# Shaping a nanobody against a cAMP-binding domain

The target is a cAMP-binding domain from the Chryseobacterium group, of the kind found in CRP and in the regulatory subunits of cAMP-dependent protein kinases.

Target sequence: MIEEDCLRLHGAVSRRFTAGTLLFSGFEEVGYYFQIVSGLITFTLTDAHRHNRICTISGRGEANYSILTDFPPLLDAIALTECSVLIMPKENFLFMVASEKGMMMHILKYLSEQLYNCMETNRIEFNKSPSDKIIELLHFLKFEETDQELFSLEIDLNLDQIAMMSGLNTEICIATIEKMEKDDSIKIRNGRIYF

Starting nanobody: DVQLVESGGGSVQAGGSLRLSCAASGRNLDGYAIAWFRQAPGKEREFVVAIDWYVGLKSYADSVKGRFTISVDNAKDTVYLQMNSLKPEDTAVYYCAAGEVDEDGNTDYDYWGLGTQVTVSS

The two are predicted to dock like this:
């Protein structure tokens, strides 16, 4: 992540988004850099039948470094929760990267780490069980919660959303959720999941 | 102050396309959002799409997402609305509006054009 004061010095402004807000669509040109200050943003694929598949979820300190390429985004960026970002025109971002001492190496190191993580994720995904995929999603959703006690978080997602975000078909997701309750990995109260 | 002039309205068959233009003049648009609103007969005016002039951040109403695209030409101070896959429900007067963007991204639209008619036949 880039220091927020540095971003503001170079013309970044604050913006807030309510949950469900579309920041941009796939294949539309995006002419701005943004860095998440708080909240979660999903990057999703919407097919011709309006089935959404969440490919990644980004949180605090993460940014659209793909702006360094000439390629448009491939996915829709949608606020999953209420979000706050720092946002600036692409030209301001490029100037900052070129002029701030050590900034280019900082970004190169970050992008190299992201590449390594992507390769590791691909390796792990081939071997993950359905329950592992759901547990990772639940940990990601709970990461920034103040209360970390077991079952302290009500999961505000329905089963279709959980399946989509975990990369599972709905039947497998339902069977896996039932198994996870039986194993005490989650609790279900009044039809709601607690983690 | 900001002056807004819409153009490009007309009639088209369902499934067709139209491109609306909104020429803005009168001041520097940094700090402003430009938006399209529409009003069908007997209905309340509704938000369609907006763009933040400084950063280029876009907002689309759910009913038009994936079919409508907003863009700007900074050299001409002009905003375009490309409307594809038009439906009879898109029939309305389309208004261009402008307002200052606060730090939360909220905009009070103080400046309005006169509107341009879009009619979509089934």
């Amino acid at each position: 992540m880039i220091e927020e004061d540095c971003l503001r010095l170079h013309g970044a402004v604050s913006r807030r988004f309510t949950a469900g807000t579309l920041l941009f669509s796939g294949f539309e040109e995006v002419g701005y850099y943004f860095q998440i200050v708080s909240g979660l943003i999903t990057f999703t694929l919407t097919d011709a039948h309006r089935h959404n598949r969440i490919c990644t979820i980004s949180g605090r300190g993460e940014a659209n470094y793909s702006i360094l390429t000439d390629f448009p985004p491939l996915l829709d960026a949608i606020a999953l929760t209420e979000c706050s970002v720092l946002i600036m025109p692409k030209e301001n971002f490029l100037f900052m990267v070129a002029s701030e001492k050590g900034m280019m190496m900082h970004i190169l190191k970050y992008l190299s780490e992201q590449l390594y993580n992507c390769m590791e994720t691909n390796r792990i995904e081939f071997n993950k069980s359905p329950s592992d995929k759901i547990i990772e999603l639940l940990h990601f959703l709970k990461f920034e919660e103040t209360d970390q006690e077991l079952f302290s978080l009500e999961i505000d997602l329905n089963l279709d959303q959980i399946a989509m975000m975990s990369g599972l078909n709905t039947e497998i997701c339902i069977a896996t959720i039932e198994k996870m309750e039986k194993d005490d990995s989650i609790k279900i109260r009044n039809g709601r999941i607690y983690f | 102050d900001v002056q807004l002039v819409e153009s490009g309205g007309g009639s088209v068959q369902a499934g067709g396309s139209l491109r609306l233009s909104c020429a803005a003049s009168g001041r520097n648009l940094d700090g402003y959002a430009i938006a399209w609103f529409r009003q069908a007969p007997g209905k309340e005016r509704e938000f369609v799409v907006a763009i933040d002039w400084y950063v280029g951040l876009k907002s689309y109403a759910d009913s038009v997402k994936g079919r409508f695209t907003i863009s700007v030409d900074n050299a001409k101070d002009t905003v375009y609305l490309q409307m594809n896959s038009l439906k009879p429900e898109d029939t309305a007067v389309y208004y261009c509006a402008a307002g200052e963007v606060d730090e939360d991204g909220n905009t009070d639209y103080d400046y309005w054009g006169l509107g341009t008619q879009v009619t979509v036949s089934s």

Residues are numbered sequentially along each chain, not by an antibody scheme. All structures and binding changes here come from computer prediction, with nothing measured in the lab.

The starting design rests its CDR2 and CDR3 loops mainly against the target's strands. In CDR2, Y54, V55 and L57 cover a largely nonpolar patch that includes target V13, F17, L23, Y32, I87, M88 and P89, while D52 forms a salt bridge with target R15. In CDR3, V101 leans on the same arginine and D104 pairs with target R16.

## Trial 1: Y32L

The binder's own Y32, in CDR1, makes no lasting contact with the target. What happens to predicted affinity when it becomes leucine?

Predicted affinity rises, and Y32L is carried forward. The leucine makes no lasting contact either, so any benefit is presumably indirect.

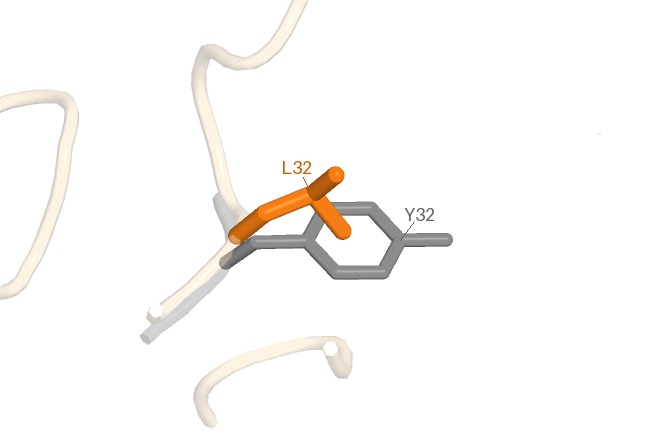
Binder substitution Y32L, with no target residue near enough to draw; close-ups show old side chains in gray, new ones in orange and target residues in blue. Here and below, any dashes link polar atoms that lie close in one sampled model; the description keeps to bonds found in a majority of the models.

## Trial 2: D52T/E103G

Binder D52 pairs with target R15, and E103 in CDR3 lies against target S14. Would D52T/E103G be expected to raise or lower binding relative to the best design so far?

Lower it sharply, most likely. The model can no longer place the binder with confidence. Losing acidic groups beside an arginine-bearing strand may be the cause, but the substitutions cannot be judged separately.

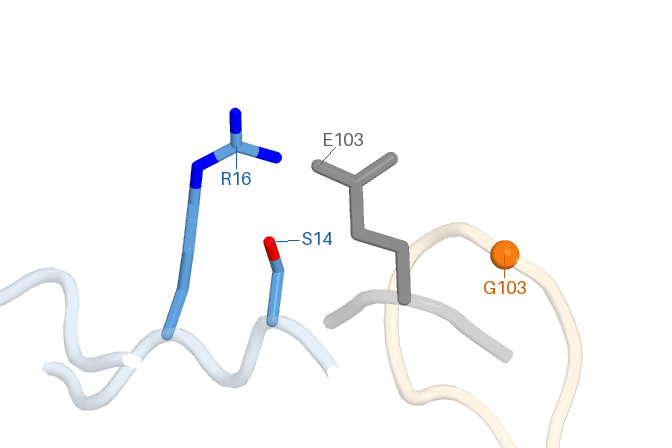
E103G laid onto the earlier pose, with target S14 and R16.

## Trial 3: V101N

Binder V101 rests against target R15. Would you expect V101N to loosen the binder's hold?

Yes, the modelled hold loosens. Asparagine still touches R15, but the pose shifts. Binder V55 and L57 gain contacts, while Y54 loses a hydrogen bond to target N92, E103 leaves target S14 and D104 loses its salt bridge. A nonpolar side chain may seat better against the arginine's hydrocarbon stem.

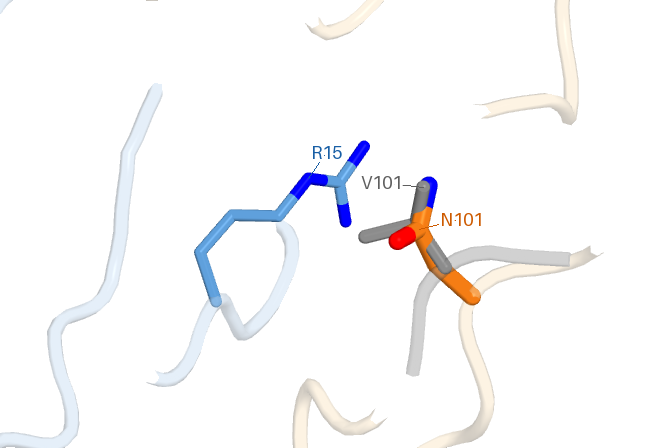
V101N beside target R15, with the old binder laid onto the new pose.

## Trial 4: L57A

Binder L57 in CDR2 nestles against target F17 and Y32. How does computed affinity respond to L57A?

Predicted affinity falls steeply, and no reliable pose emerges. Alanine is probably too short to reach these aromatic rings, leaving a gap in the nonpolar patch.

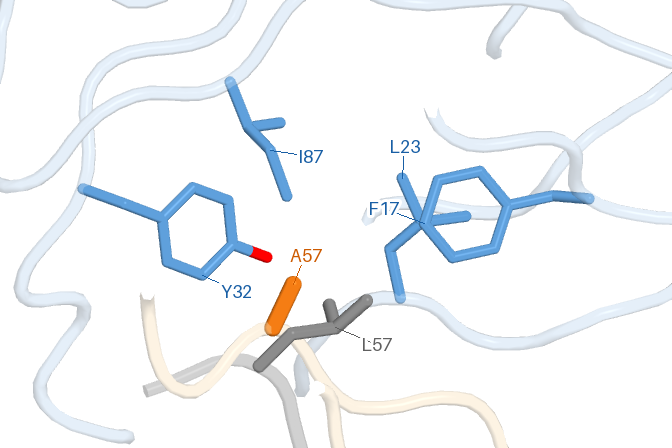
L57A with target F17, L23, Y32 and I87.

## Trial 5: Y54G/D104G

Binder Y54 lies against target P89 and hydrogen-bonds to N92 and the backbone of G11, while binder D104 pairs with target R16. Is Y54G/D104G predicted to raise or lower binding?

Lower it greatly, by prediction, with the binder's position left uncertain. Glycine replaces none of these side-chain interactions and makes both loops more flexible, so either substitution could be responsible.

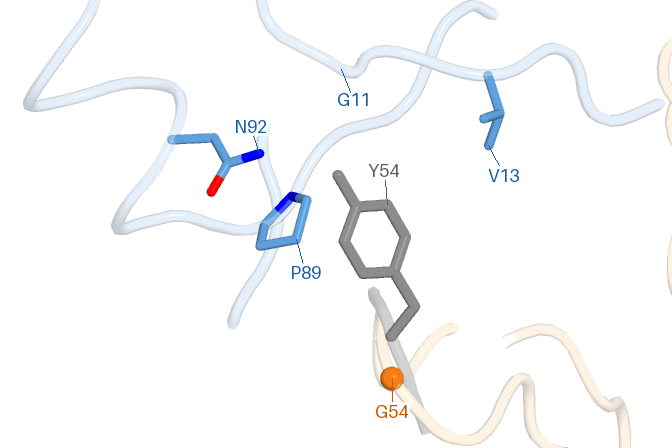
Y54G with target G11, V13, P89 and N92.

## Trial 6: V101E

Binder V101 sits against the positively charged target R15. Would you expect V101E to loosen the hold?

Yes, the computed hold is far weaker, and no convincing complex forms. An opposite charge nearby does not guarantee a salt bridge. Together with V101N, this suggests that the position favors a compact nonpolar group, perhaps because binder D52 already meets the arginine's charge.

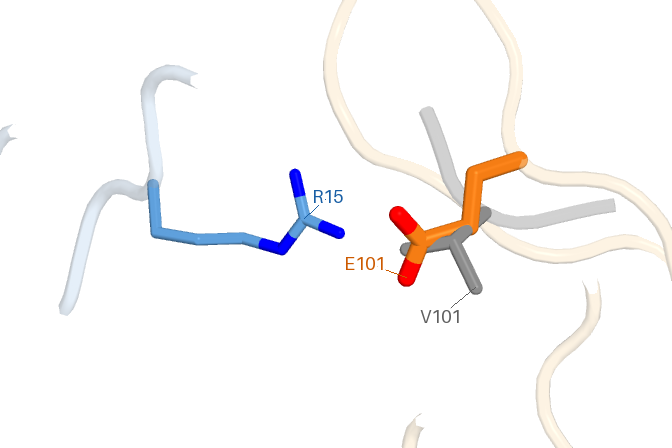
V101E laid onto the earlier pose, with target R15.

## Trial 7: Y54G/D104S

Binder Y54 contacts target G11, P89 and N92, and D104 bridges to target R16. What happens to modelled affinity with Y54G/D104S?

Predicted affinity drops heavily, again without a dependable pose. Serine can hydrogen-bond but carries no charge, and it does not rescue the design. As in trial 5, the tyrosine and the aspartate go together, so their shares of the loss are unknown.

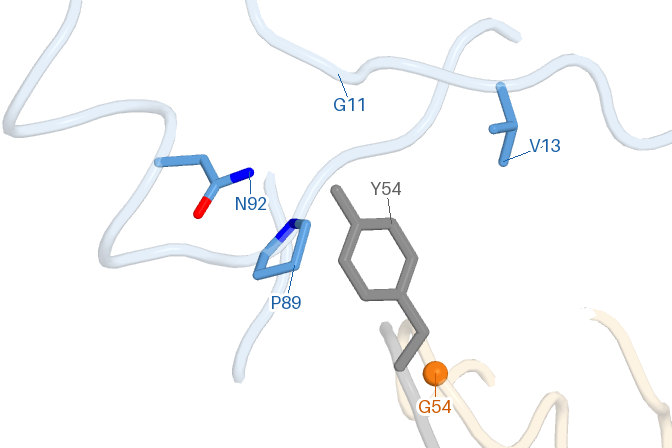
Y54G with target G11, V13, P89 and N92.

## Trial 8: G105R

Binder G105 in CDR3 only grazes target R15. Relative to the best design so far, would G105R be expected to raise or lower binding?

Raise it greatly, most likely, and G105R joins Y32L. The new arginine lies against target R15 and F17. Although like charges repel, arginine's long stem and flat tip can stack on aromatic rings and other arginines, plausibly covering surface that glycine leaves bare.

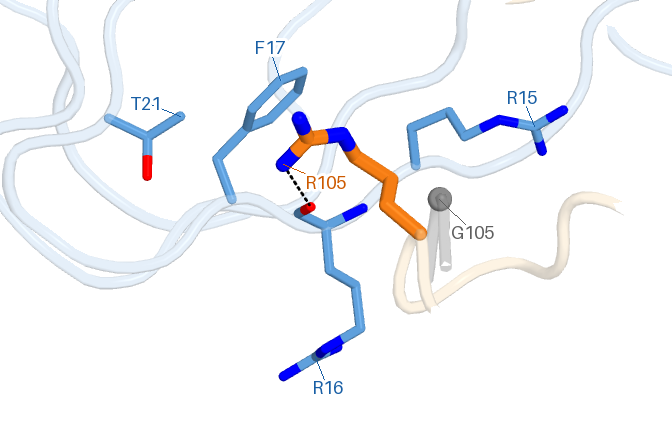
G105R with target R15, R16, F17 and T21.

## Trial 9: G56P/L57F

Binder G56 just brushes target Y32, and L57 touches target F17 and Y32. Would you expect G56P/L57F to loosen the hold?

Yes, it is predicted to loosen considerably. The proline meets target G31 and Y32, while the phenylalanine keeps F17 and trades Y32 for L23. Proline may force an awkward backbone on the loop, or the ring may fit less well than leucine.

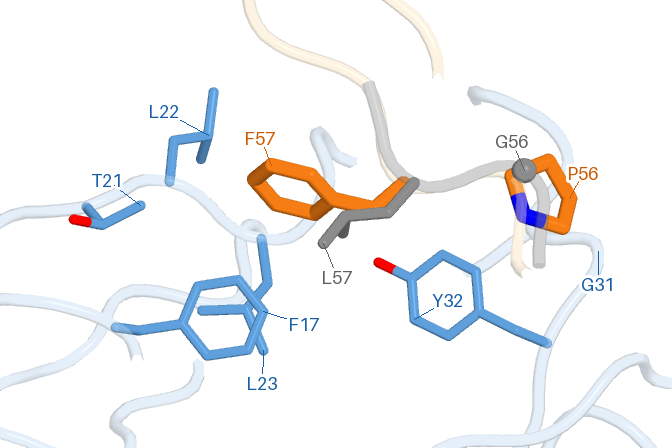
G56P/L57F with target F17, T21, L22, L23, G31 and Y32.

## Trial 10: Y54S/V55S

Binder Y54 spans target G11, V13, P89 and N92, and V55 sits on target I87 and M88. What does Y54S/V55S do to predicted affinity?

Computed affinity plunges, and the model settles on no clear arrangement. Small polar serines probably cannot cover this largely nonpolar surface, though neither substitution is tested alone.

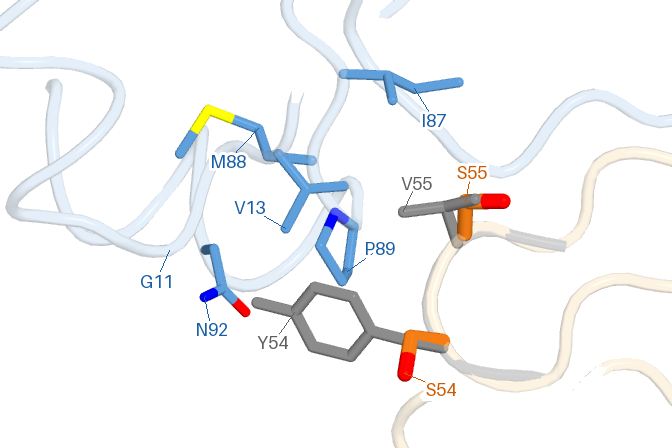
Y54S/V55S laid onto the earlier pose, with target G11, V13, I87, M88, P89 and N92.

## Trial 11: D104W

Binder D104 forms a salt bridge with target R16. Would D104W be expected to raise or lower binding?

Lower it, most likely. The tryptophan touches target F17 and makes a backbone hydrogen bond with R16, whose charge now pairs with binder D102. However, binder R105 leaves target R15, and binder E103 gives up S14 and its own backbone bond to R16, ending near the like-charged target E82. The bulky ring seems to rearrange CDR3 at a net cost.

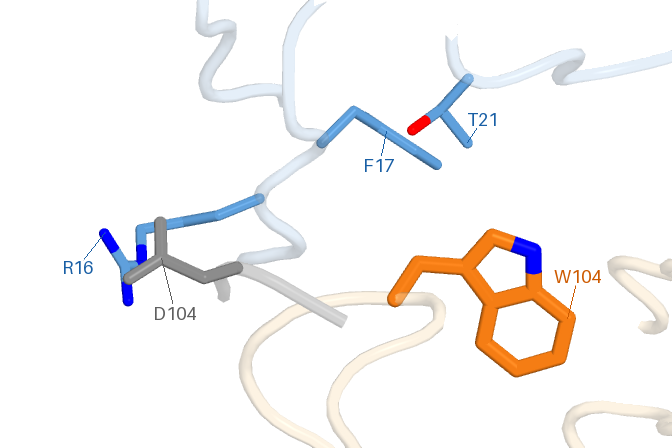
D104W with target R16, F17 and T21, the old binder laid onto the new pose.

## Trial 12: D52E/T107V

Binder D52 pairs with target R15, while T107 in CDR3 has no persistent target contact. Would you expect D52E/T107V to loosen the hold?

No, the modelled hold tightens, and both substitutions are kept alongside Y32L and G105R. The longer glutamate retains the salt bridge and also lies against R15, while V107 stays out of contact. That added contact is a plausible explanation, but an indirect effect of the valine cannot be excluded.

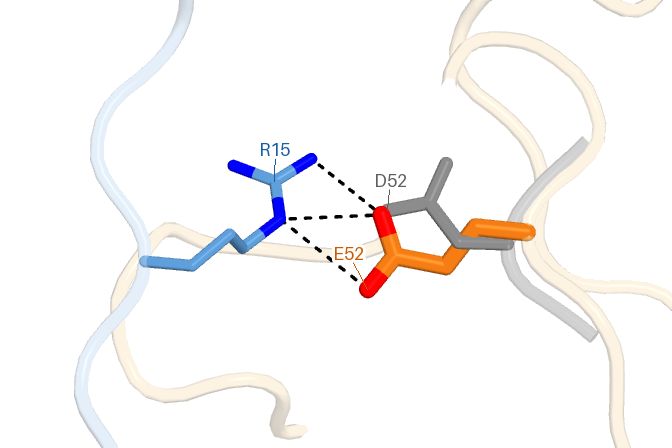
D52E with target R15.

## Trial 13: L57W

Binder L57 now touches target F17, Y32 and I87. What happens to computed affinity when L57W is introduced?

Predicted affinity falls. The tryptophan keeps F17 and Y32, and it both touches L23 and hydrogen-bonds to its backbone. It loses I87, however, and binder E52 and V101 no longer fit closely against target R15. The larger ring appears to gain contacts at its neighbors' expense.

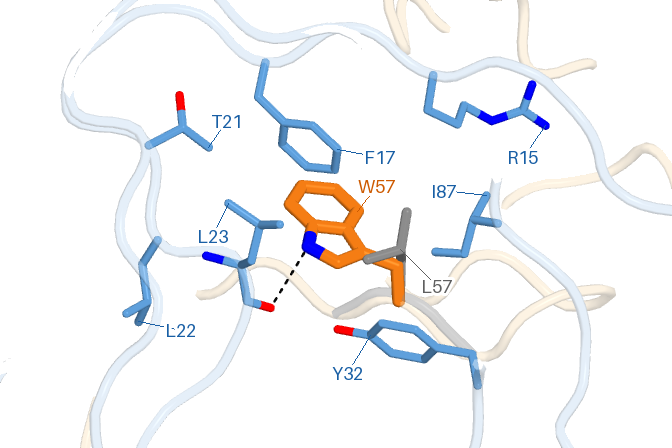
L57W with target R15, F17, T21, L22, L23, Y32 and I87.

## Trial 14: L57D/R105K

Binder L57 sits among target F17, Y32 and I87, and R105 lies on target R15 and F17. Is L57D/R105K predicted to raise or lower binding?

It is expected to lower it drastically, and no trustworthy pose is found. Aspartate would put a charge into a nonpolar site, and lysine lacks arginine's flat tip. Since L57A alone is so damaging, position 57 could account for the loss, leaving the effect of lysine unknown.

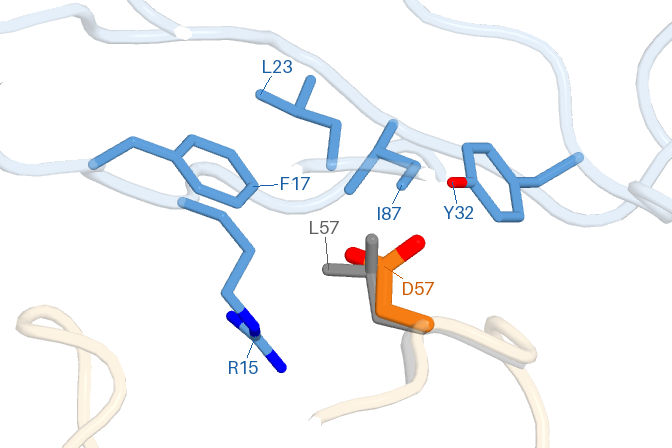
L57D laid onto the earlier pose, with target R15, F17, L23, Y32 and I87.

## Trial 15: E52L

Binder E52 lies along target R15 and pairs with its charge. Would you expect E52L to loosen the hold?

Yes, the predicted hold weakens severely, leaving the docking uncertain. Leucine offers similar bulk without the charge, which suggests that the salt bridge is what matters most here.

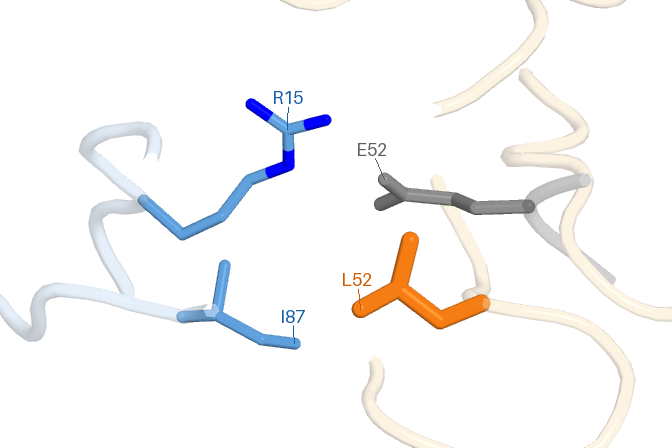
E52L with target R15 and I87.

## Trial 16: L57H

Binder L57 occupies the site lined by target F17, Y32 and I87. How does predicted affinity change with L57H?

Computed affinity falls a long way, and the binder finds no well-defined position. Histidine is close to leucine in size but flat and polar, so it probably matches neither the shape nor the chemistry of this site.

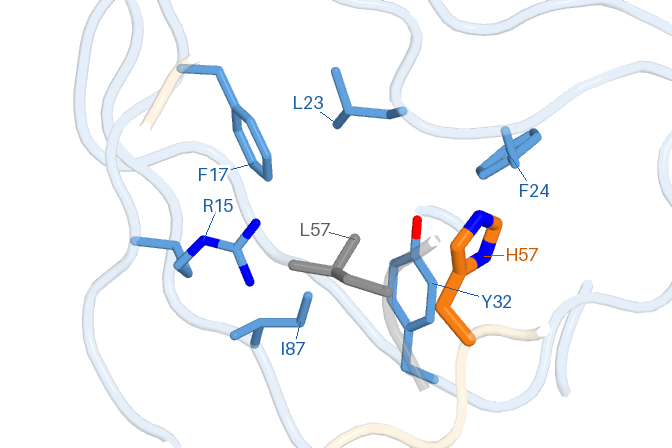
L57H with target R15, F17, L23, F24, Y32 and I87.

## Trial 17: L57W/D102E

Binder L57 contacts target F17, Y32 and I87, while D102 in CDR3 skims target R15. Would L57W/D102E be expected to raise or lower binding?

Lower it substantially, most likely. The tryptophan keeps leucine's partners and adds target L23, but E102 makes no stable contact. Binder D104 gains contacts with target R16 and F17, yet E103 nears the like-charged target E82. Close contact is also lost between binder E52, V55 and K65 and target R15, M88 and L22, respectively. The drop exceeds that of L57W alone, suggesting that D102E adds a cost in this setting.

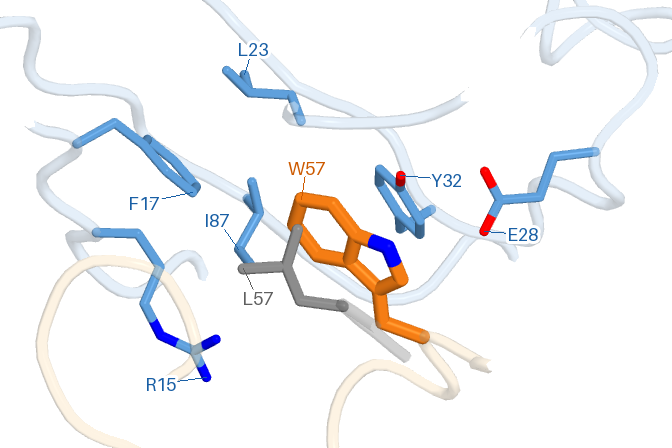
L57W with target R15, F17, L23, E28, Y32 and I87.

## What this target wants

The best design overall comes from trial 12 and carries Y32L/D52E/G105R/T107V. It is predicted to bind far better than the starting design, with a confidently modelled interface.

Final nanobody: DVQLVESGGGSVQAGGSLRLSCAASGRNLDGLAIAWFRQAPGKEREFVVAIEWYVGLKSYADSVKGRFTISVDNAKDTVYLQMNSLKPEDTAVYYCAAGEVDEDRNVDYDYWGLGTQVTVSS

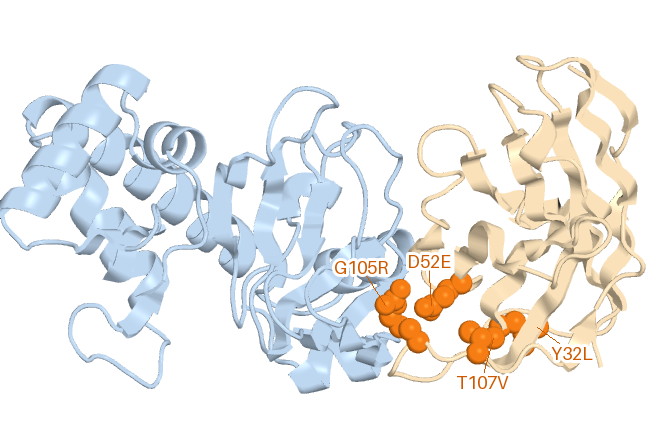
The final complex, with the target in pale blue, the binder in pale orange and side chains that differ from the start as orange spheres.

The predictions favor surrounding target R15 with an acid at binder position 52, a compact nonpolar valine at 101 and an arginine at 105 that also reaches target F17. Binder E103 and D104 pair with target R16, and E103 also hydrogen-bonds to its backbone.

On the nonpolar patch, the predictions favor leucine at binder position 57, against target F17, Y32 and I87. Binder Y54 and V55 cover the adjoining surface and look worth keeping, though they are only ever changed along with another residue.

The changes to avoid, by these predictions, are removing the charge at 52, placing a polar group at 101, adding a bulky ring at 104, and making 57 smaller, bulkier or polar.